# Designing a minibinder for a phage NADAR domain

The target is a NADAR domain-containing protein from unclassified Caudoviricetes.

Target sequence: MEMLALNLRLDKSVVYGFRGRYGFLSNMARLDNPIVLKDPDGNDVKFPTVEHFFQAVKSEDWDDRKYVAAIKTPGEAKKWVYANVATRDDWDDIQIGVMYHGLKWKFSENNPTILEKAKKLKGMTLLEANMWGDHYWGVNHLTGDGENVLGRLIMKRLREIL

Starting binder sequence: SRVAELFKILEEDLDEEDFEDFKEELAEILGEFVIDANGEIDEELLRKVARNLYEEYLGAAADDPDGEPRISFDAFLAGVREYAEEEARRRRR

Here is the predicted structure of the unmutated complex.
């Protein structure tokens, strides 16, 4: 178990964690151009990171979404949603689609600095090895265990556009 | 100290989030893989882990033709080794 994580970390064909030079792969990374949703009145609501967007969509309430969009950091946005939003009943059914919607915007010509960095990762395995225990979206950074759904969706998107 | 010099350079070169991530990642990797329960250091792993971290956190400078890392790998490794030795001593107590 320890040897798997260490072997993956040292493998030059693997991105093991979305930090440092790979930090642009994190949902916390600032976008060149924010994700935009239209509220019921047709006004733009702009999300500066995929994390802001993903967390905001947990609520169907546009007042919640607008509040989240204005929070300074994606970490604060996540904390606010955890404390203040009753996650919508259908979240388990839609969350992968919501994530992929944000990732399609992120890894596109709308974010040229991110896209240029992503081109250098062609053919690499991307693992969201994390220290906060999310084994569904990522993997445990000490064991390598997890579903790595975020990494899999990013690799899917990169295969579509590279 | 070499640790203090290393952290000063990295704090200046990295943004706050990356610097905090580096410190957490360094402590966990060294503690889990490089330093055993008896406080003995695997020097081969130390060097490999140090190279991986150097490229992860300072490799962006190598991608910029006008950018150079402020610290060489050898100086980085020396700081990482000293950090590992400090932790190893704590385990032997």
């Amino acid at each position: 178990m320890e040897m798997l994580a260490l072997n993956l970390r040292l493998d030059k064909s693997v991105v093991y964690g979305f930090r440092g030079r790979y930090g642009f792969l994190s949902n916390m990374a600032r976008l060149d151009n924010p994700i935009v949703l239209k509220d019921p009145d047709g006004n733009d609501v702009k999300f500066p990171t995929v994390e802001h967007f993903f967390q905001a969509v947990k609520s169907e309430d546009w007042d919640d979404r607008k509040y989240v969009a204005a929070i300074k950091t994606p970490g604060e946005a996540k904390k606010w949603v955890y404390a203040n939003v009753a996650t919508r009943d259908d979240w388990d059914d839609i969350q992968i689609g919501v994530m992929y919607h944000g990732l399609k915007w992120k890894f596109s010509e709308n974010n040229p600095t991110i896209l240029e960095k992503a081109k250098k990762l062609k053919g690499m395995t991307l693992l969201e090895a994390n220290m906060w225990g999310d084994h569904y979206w990522g993997v445990n950074h000490l064991t390598g265990d997890g579903e790595n759904v975020l990494g899999r969706l990013i690799m899917k998107r990169l295969r579509e556009i590279l | 100290s070499r640790v203090a010099e290393l952290f000063k350079i990295l704090e200046e070169d990295l943004d706050e989030e990356d610097f905090e991530d580096f410190k957490e990642e360094l402590a966990e990797i060294l503690g889990e893989f490089v330093i055993d329960a008896n406080g003995e250091i695997d020097e081969e792993l130390l060097r490999k882990v140090a190279r991986n971290l150097y490229e992860e956190y300072l490799g962006a400078a190598a991608d910029d033709p006008d950018g150079e890392p402020r610290i060489s790998f050898d100086a980085f490794l020396a700081g990482v080794r000293e950090y590992a030795e400090e932790e190893a001593r704590r385990r032997r107590r």

All structures here are computed, so every effect on binding is a prediction rather than a measurement.

## Binder helix 2 and the target's loops

What does Asp21Phe do in the binder's second helix?

Prediction: Affinity is expected to stay about level, and the starting design remains the incumbent, the best design so far. Asp21 rests against target Arg19, while the larger phenylalanine also reaches target Met131 and His141. Elsewhere, some contacts form and others disappear, so the ring's wider reach brings no net gain.

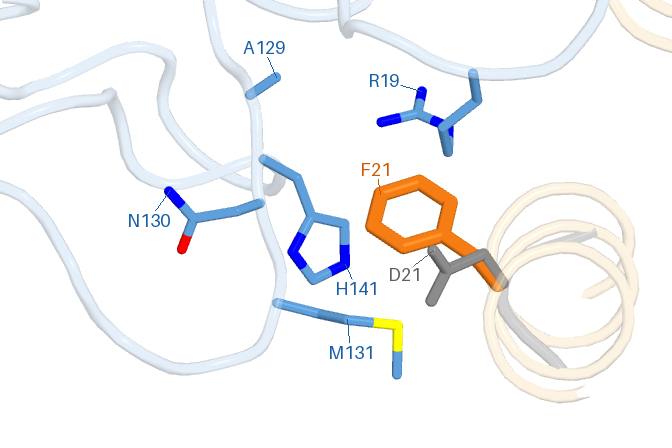
Asp21Phe, with the old binder laid onto the new pose, the old side chain in gray, the new one in orange, and target residues including Arg19, Met131 and His141 in blue. These views use one predicted model apiece and draw its polar contacts as dashes; a bond that most other predictions lack is treated as absent in the text.

How does Glu28Ser fare, further along that helix?

Prediction: The mutation is predicted to be tolerated, but is not carried forward. Like glutamate, serine hydrogen-bonds to target His141, and it also touches target Leu142. A small hydroxyl side chain apparently serves as well here as a long, charged one.

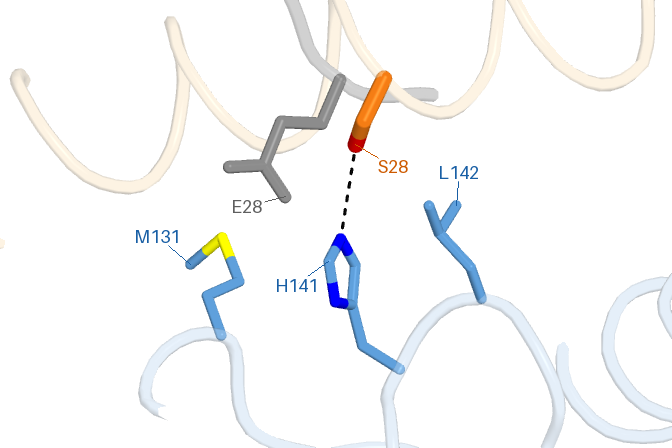
Glu28Ser beside target Met131, His141 and Leu142.

## Side chains facing the target's N-terminal helix

What happens when Phe33Met in helix 2 is paired with Gly59Phe in a binder loop?

Prediction: Modelled affinity falls steeply, and the incumbent stays. Phe33 lies against target Glu2 and Leu6, whereas Gly59 only grazes target Arg21. The variant cannot be placed reliably on the target. Losing a flat packing surface could be responsible, as could crowding a flexible loop, but the effects are not separated.

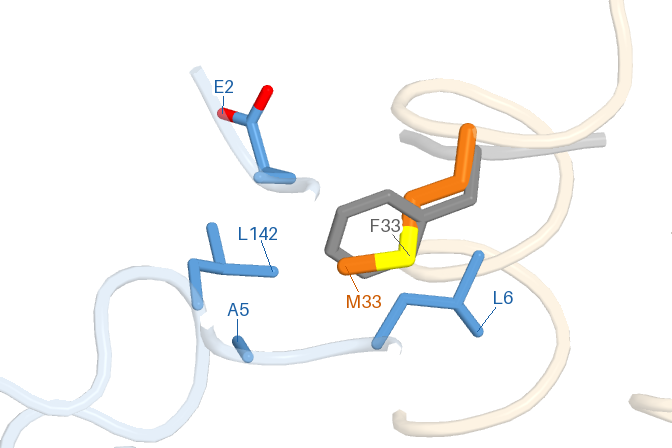
Phe33Met with target Glu2, Ala5, Leu6 and Leu142.

What do Leu45Met and Tyr57Phe do together in helix 3?

Prediction: This variant scores below the incumbent and is dropped. Before the change, Leu45 meets target Leu6 and Tyr57 meets target Gly20; afterwards, the binder's position is uncertain. Leucine's branched shape or tyrosine's hydroxyl may matter, though neither mutation is tested alone.

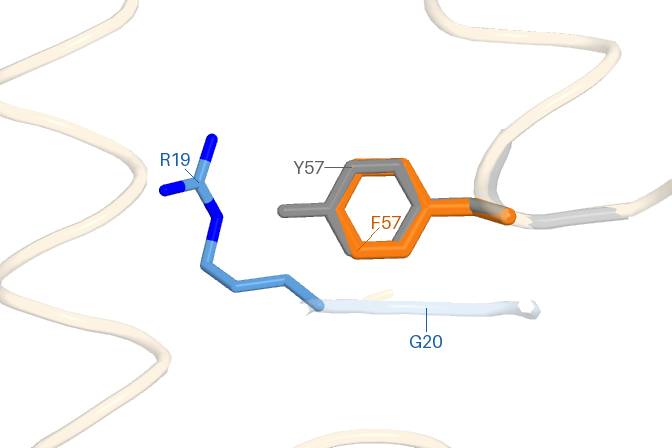
Tyr57Phe near target Arg19 and Gly20.

What follows from reversing a charge in helix 3 with Lys48Asp?

Prediction: Computed affinity hardly moves, so Lys48 stays. Either side chain touches target Leu10, and binder Glu25 picks up some packing against target Arg9. Leucine offers no charged partner, which may explain why the sign of the charge matters so little.

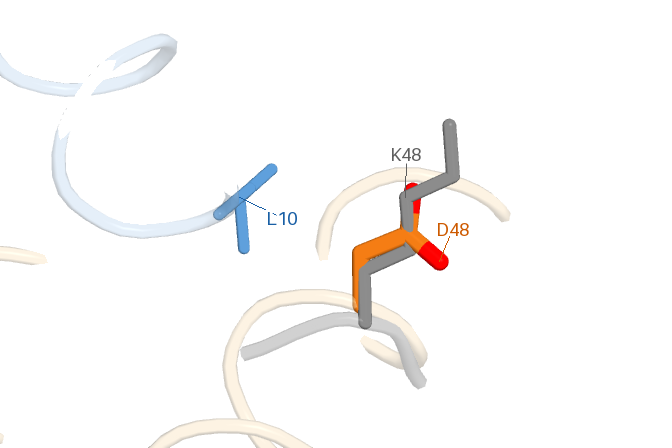
Lys48Asp next to target Leu10.

How does the single mutation Phe33Leu in helix 2 compare?

Prediction: It is predicted to destabilize the complex and is discarded. The ring sits against target Glu2 and Leu6, while the leucine variant yields no dependable arrangement. Since leucine is also hydrophobic, the size or flatness of phenylalanine probably counts. That would also fit the earlier variant containing Met33.

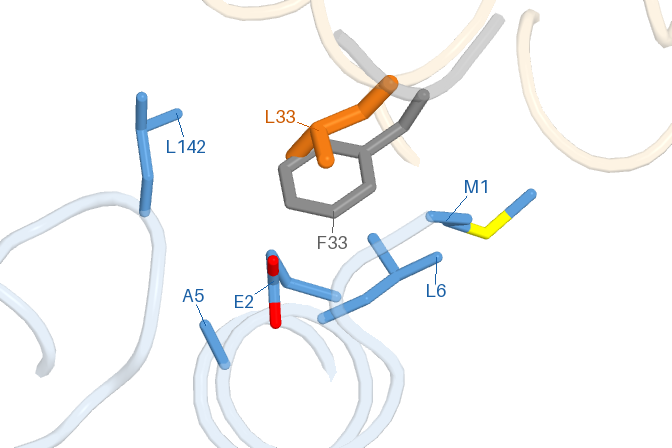
Phe33Leu among target Met1, Glu2, Ala5, Leu6 and Leu142.

## The acidic surface of helices 2 and 3

What is the effect of shortening a helix 3 side chain with Glu55Asp?

Prediction: The variant scores level with the incumbent and does not replace it. Both acids make only glancing contact with target Arg21, suggesting a peripheral position. Binder Tyr57 gains a hydrogen bond to target Arg19 and binder Glu25 gains packing against target Arg9, without evident benefit.

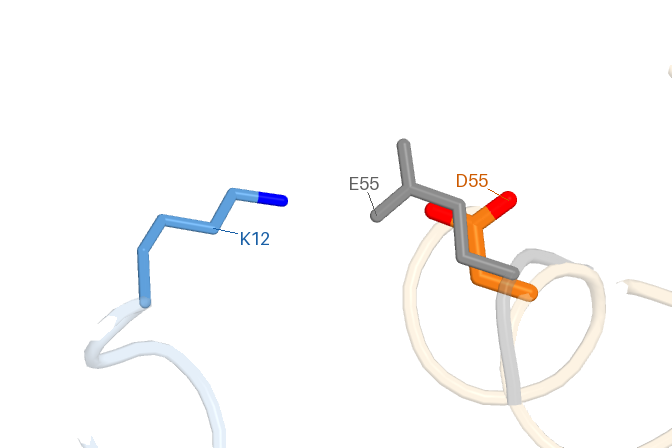
Glu55Asp shown with target Lys12.

How does helix 2 respond to Glu25Gln with Ile29Asp?

Prediction: The pair is predicted to be severely damaging, and neither mutation is kept. In the incumbent, Glu25 forms salt bridges with target Arg9 and Arg19, and Ile29 leans on that same Arg9. No trustworthy complex emerges for the variant. Glutamine removes the charge behind the salt bridges, and aspartate removes a nonpolar surface, so either could explain the drop. Putting an acid one turn further along does not compensate.

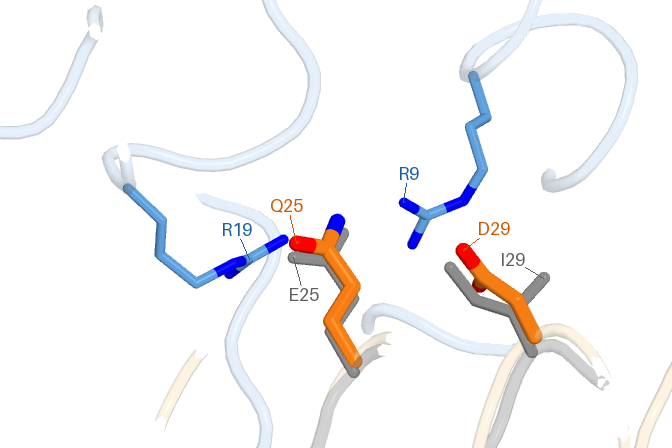
Glu25Gln and Ile29Asp laid onto the earlier design's pose, with target Arg9 and Arg19.

What comes of making helix 2 more hydrophobic with Glu24Met?

Prediction: By the model, binding is about as likely as before, and Glu24 remains. Old and new side chains both lie against target Met131. The methylene groups of glutamate may already supply all the packing this spot rewards.

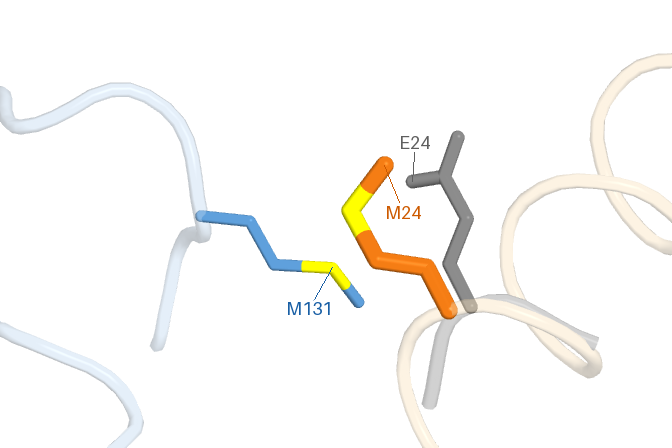
Glu24Met beside target Met131.

What does Asp18Thr do near the start of helix 2?

Prediction: Expected affinity falls, leaving the incumbent in place. Asp18 only brushes target Gly20, and the variant has no reliable placement, so the contacts do not explain the loss. The β-branched threonine might suit this end of the helix less well.

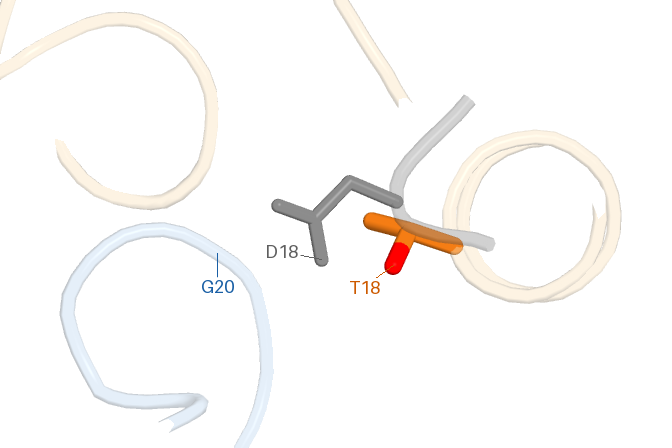
Asp18Thr near target Gly20.

And what of Glu17Ser, one residue earlier?

Prediction: This mutation is predicted to be neutral and is not adopted. Neither glutamate nor serine keeps a steady contact with the target, so the interface presumably has little to gain or lose.

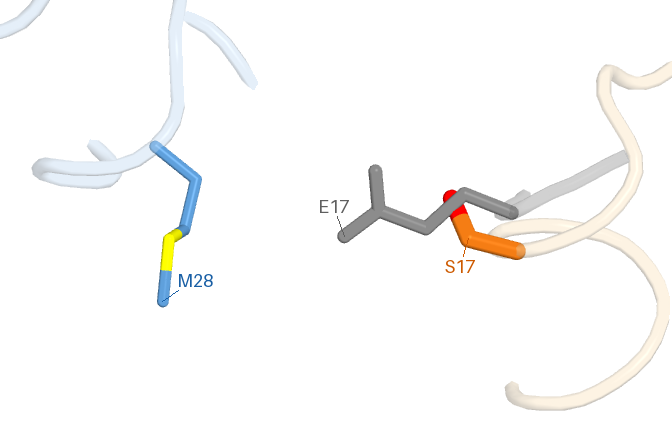
Glu17Ser shown with target Met28.

## Around target Arg9, Arg19 and Arg21

What happens when Glu56His puts an imidazole ring in helix 3?

Prediction: Modelled affinity rises, and this variant becomes the incumbent. Glu56 forms a salt bridge with target Arg19. Histidine gives that up, instead hydrogen-bonding to the backbone of target Gly17 and Arg19 and nestling against target Arg19 and Tyr22. The main-chain hydrogen bond to target Arg21 persists.

Elsewhere, binder Asp18 gains a hydrogen bond to the backbone of target Gly20, and binder Glu25 and Asn52 now touch target Met131 and Leu10, respectively. A compact ring that can both pack and hydrogen-bond seems to suit this loop better than a flexible acid.

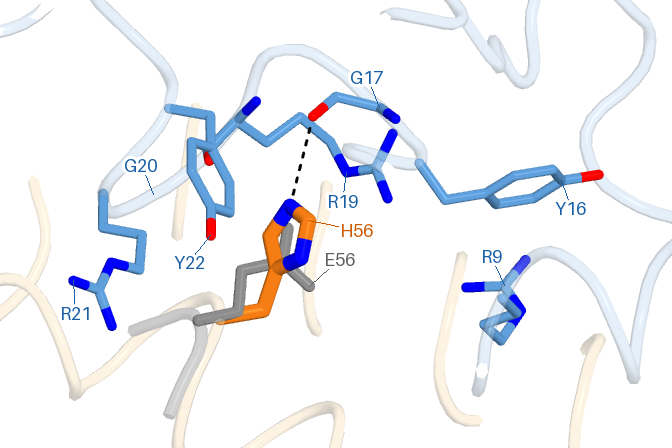
Glu56His with target residues including Gly17, Arg19, Arg21 and Tyr22.

With His56 in place, how do Asp18Arg and Glu25Gln fare in helix 2?

Prediction: The variant is far less likely to bind, by the model, and is set aside. Asp18 hydrogen-bonds to the backbone of target Gly20, and Glu25 pairs with target Arg9 and Arg19; the contacts of their replacements are too uncertain to describe. Removing acids and adding a positive charge plausibly works against this arginine-rich surface, although each mutation's share is unknown.

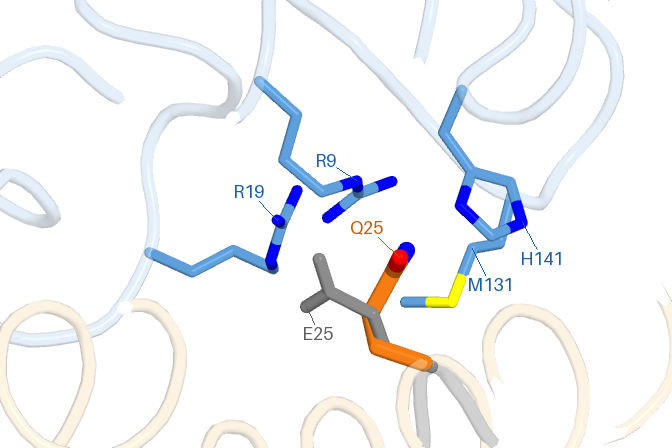
Glu25Gln laid onto the earlier design's pose, with target Arg9, Arg19, Met131 and His141.

What results from combining Asn52Trp and Glu55Asp in helix 3?

Prediction: The pair is predicted to stabilize the complex greatly, and both mutations join His56 in the new incumbent. Asn52 hydrogen-bonds to the backbone of target Arg9 and touches target Leu10. Tryptophan preserves that bond and shifts its packing to Arg9 itself. Asp55 still only skims target Arg21, while binder Phe33 gains contact with target Met3.

Because Glu55Asp alone is neutral in the starting design, Trp52 is the likelier source of the gain, though it is not tested by itself. Its indole combines a hydrogen-bond donor with a broad face suited to lying against arginine.

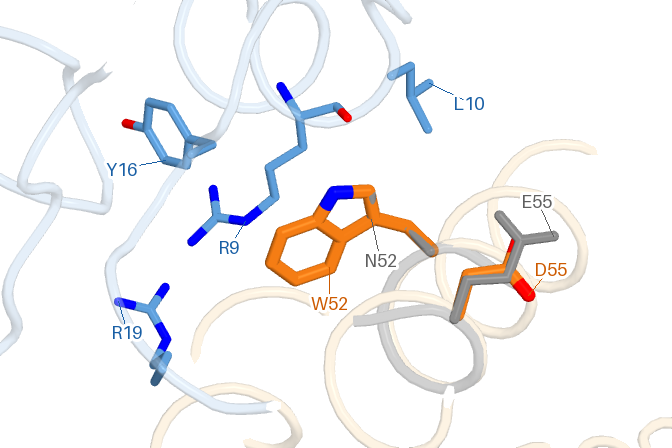
Asn52Trp and Glu55Asp with target Arg9, Leu10, Tyr16 and Arg19.

What does Asp63Asn do in the loop after helix 3?

Prediction: Computed affinity falls sharply, so Asp63 is retained. Although it forms a salt bridge with target Arg21 in the starting design, Asp63 has only slight contact with it in the incumbent. Asn63 instead grazes target Lys117. Binder Asp18 and His56 lose their hydrogen bonds to target Gly20 and Gly17, respectively, and binder Glu28 stops packing against target His141, though His56 gains a main-chain bond to target Gly20.

The faint direct contact does not explain so large an effect. The negative charge may help align the binder with the target's basic loop from a distance.

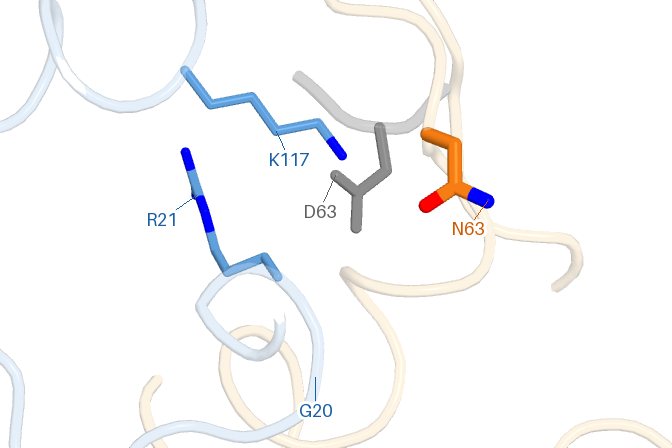
Asp63Asn with target Gly20, Arg21 and Lys117.

What if Asp21Gly removes a side chain from helix 2?

Prediction: The removal is predicted to be tolerated, and the incumbent is unchanged. Asp21 now rests against target Arg19 and Met131, whereas glycine scarcely reaches the methionine. Binder Ile29, Glu32 and Phe33 gain contact with target Met1, while binder Glu28 and His56 lose some packing. With phenylalanine also neutral earlier, binder position 21 appears undemanding.

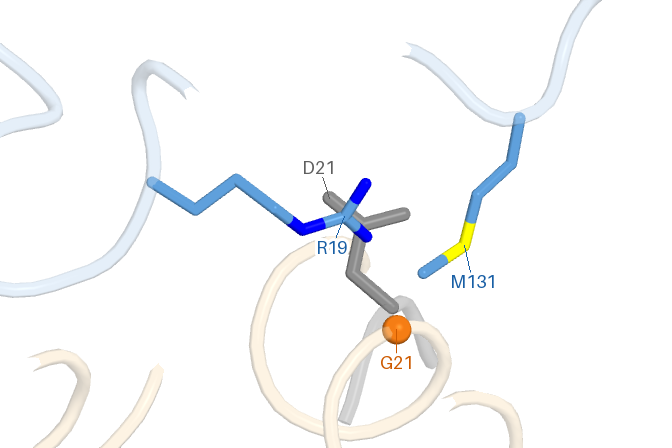
Asp21Gly beside target Arg19 and Met131.

How does Glu25Tyr in helix 2 combine with Asp55Gln in helix 3?

Prediction: This variant scores far below the incumbent and is dropped. Glu25 bridges target Arg9 and Arg19, while Asp55 sits at the fringe of target Arg21. The model finds no convincing pose after the change. Tyrosine cannot supply the salt bridges, which makes it the stronger suspect, but Gln55 may contribute.

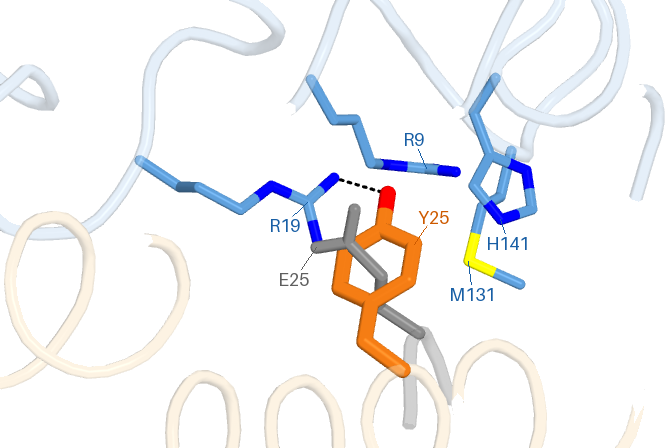
Glu25Tyr with target Arg9, Arg19, Met131 and His141.

What does a different ring, His56Tyr, do in helix 3?

Prediction: It is predicted to be damaging, and His56 stays. Tyrosine keeps the packing against target Tyr22 and the main-chain bond to target Arg21. It trades histidine's contacts with target Gly17 and Arg19 for packing against target Tyr16 and a hydrogen bond to that residue's backbone. Binder Asp55 and Asp63 gain salt bridges with target Arg21, while binder Phe33 loses touch with target Met3. Histidine's shorter reach probably matches the loop's backbone better.

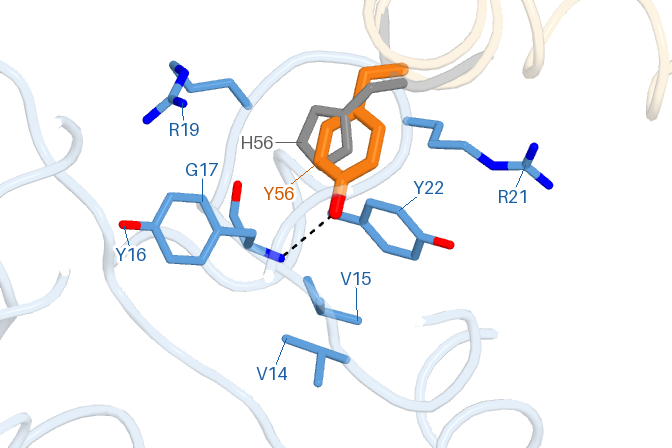
His56Tyr with target residues including Tyr16, Gly17, Arg19, Arg21 and Tyr22.

## The whole interface

The best design overall carries Asn52Trp, Glu55Asp and Glu56His. Its predicted affinity is far above that of the starting design, and its interface is modelled with confidence.

Final binder sequence: SRVAELFKILEEDLDEEDFEDFKEELAEILGEFVIDANGEIDEELLRKVARWLYDHYLGAAADDPDGEPRISFDAFLAGVREYAEEEARRRRR

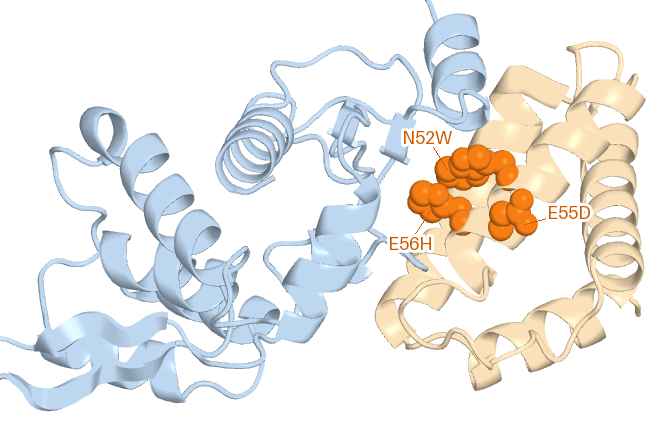
The final complex, with the target in pale blue, the binder in pale orange, and the side chains from Asn52Trp, Glu55Asp and Glu56His as orange spheres.

The predictions favor a binder whose helix 3 combines packing with hydrogen bonds to the target's backbone. Histidine at position 56 suits the target loop from Gly17 to Tyr22 better than glutamate or tyrosine, and tryptophan at position 52 appears to suit target Arg9.

They also favor acids near the target's arginines. Binder Glu25 pairs with target Arg9 and Arg19, and every variant replacing it scores far lower, although each carries a second mutation. Single substitutions support keeping binder Asp18 and Asp63, despite their modest contacts.

Against the target's N-terminal helix, the model prefers phenylalanine at binder position 33. Binder Leu45, Ile29, Tyr57 and Gly59 are reasonable to preserve, though the evidence comes only from paired mutations. Binder positions 17, 21, 24, 28, 48 and 55 tolerate the single substitutions tried, without predicted gain.

By these predictions, the changes to avoid are removing the acids at binder positions 18, 25 and 63, giving up the ring at 33, and enlarging histidine to tyrosine at 56.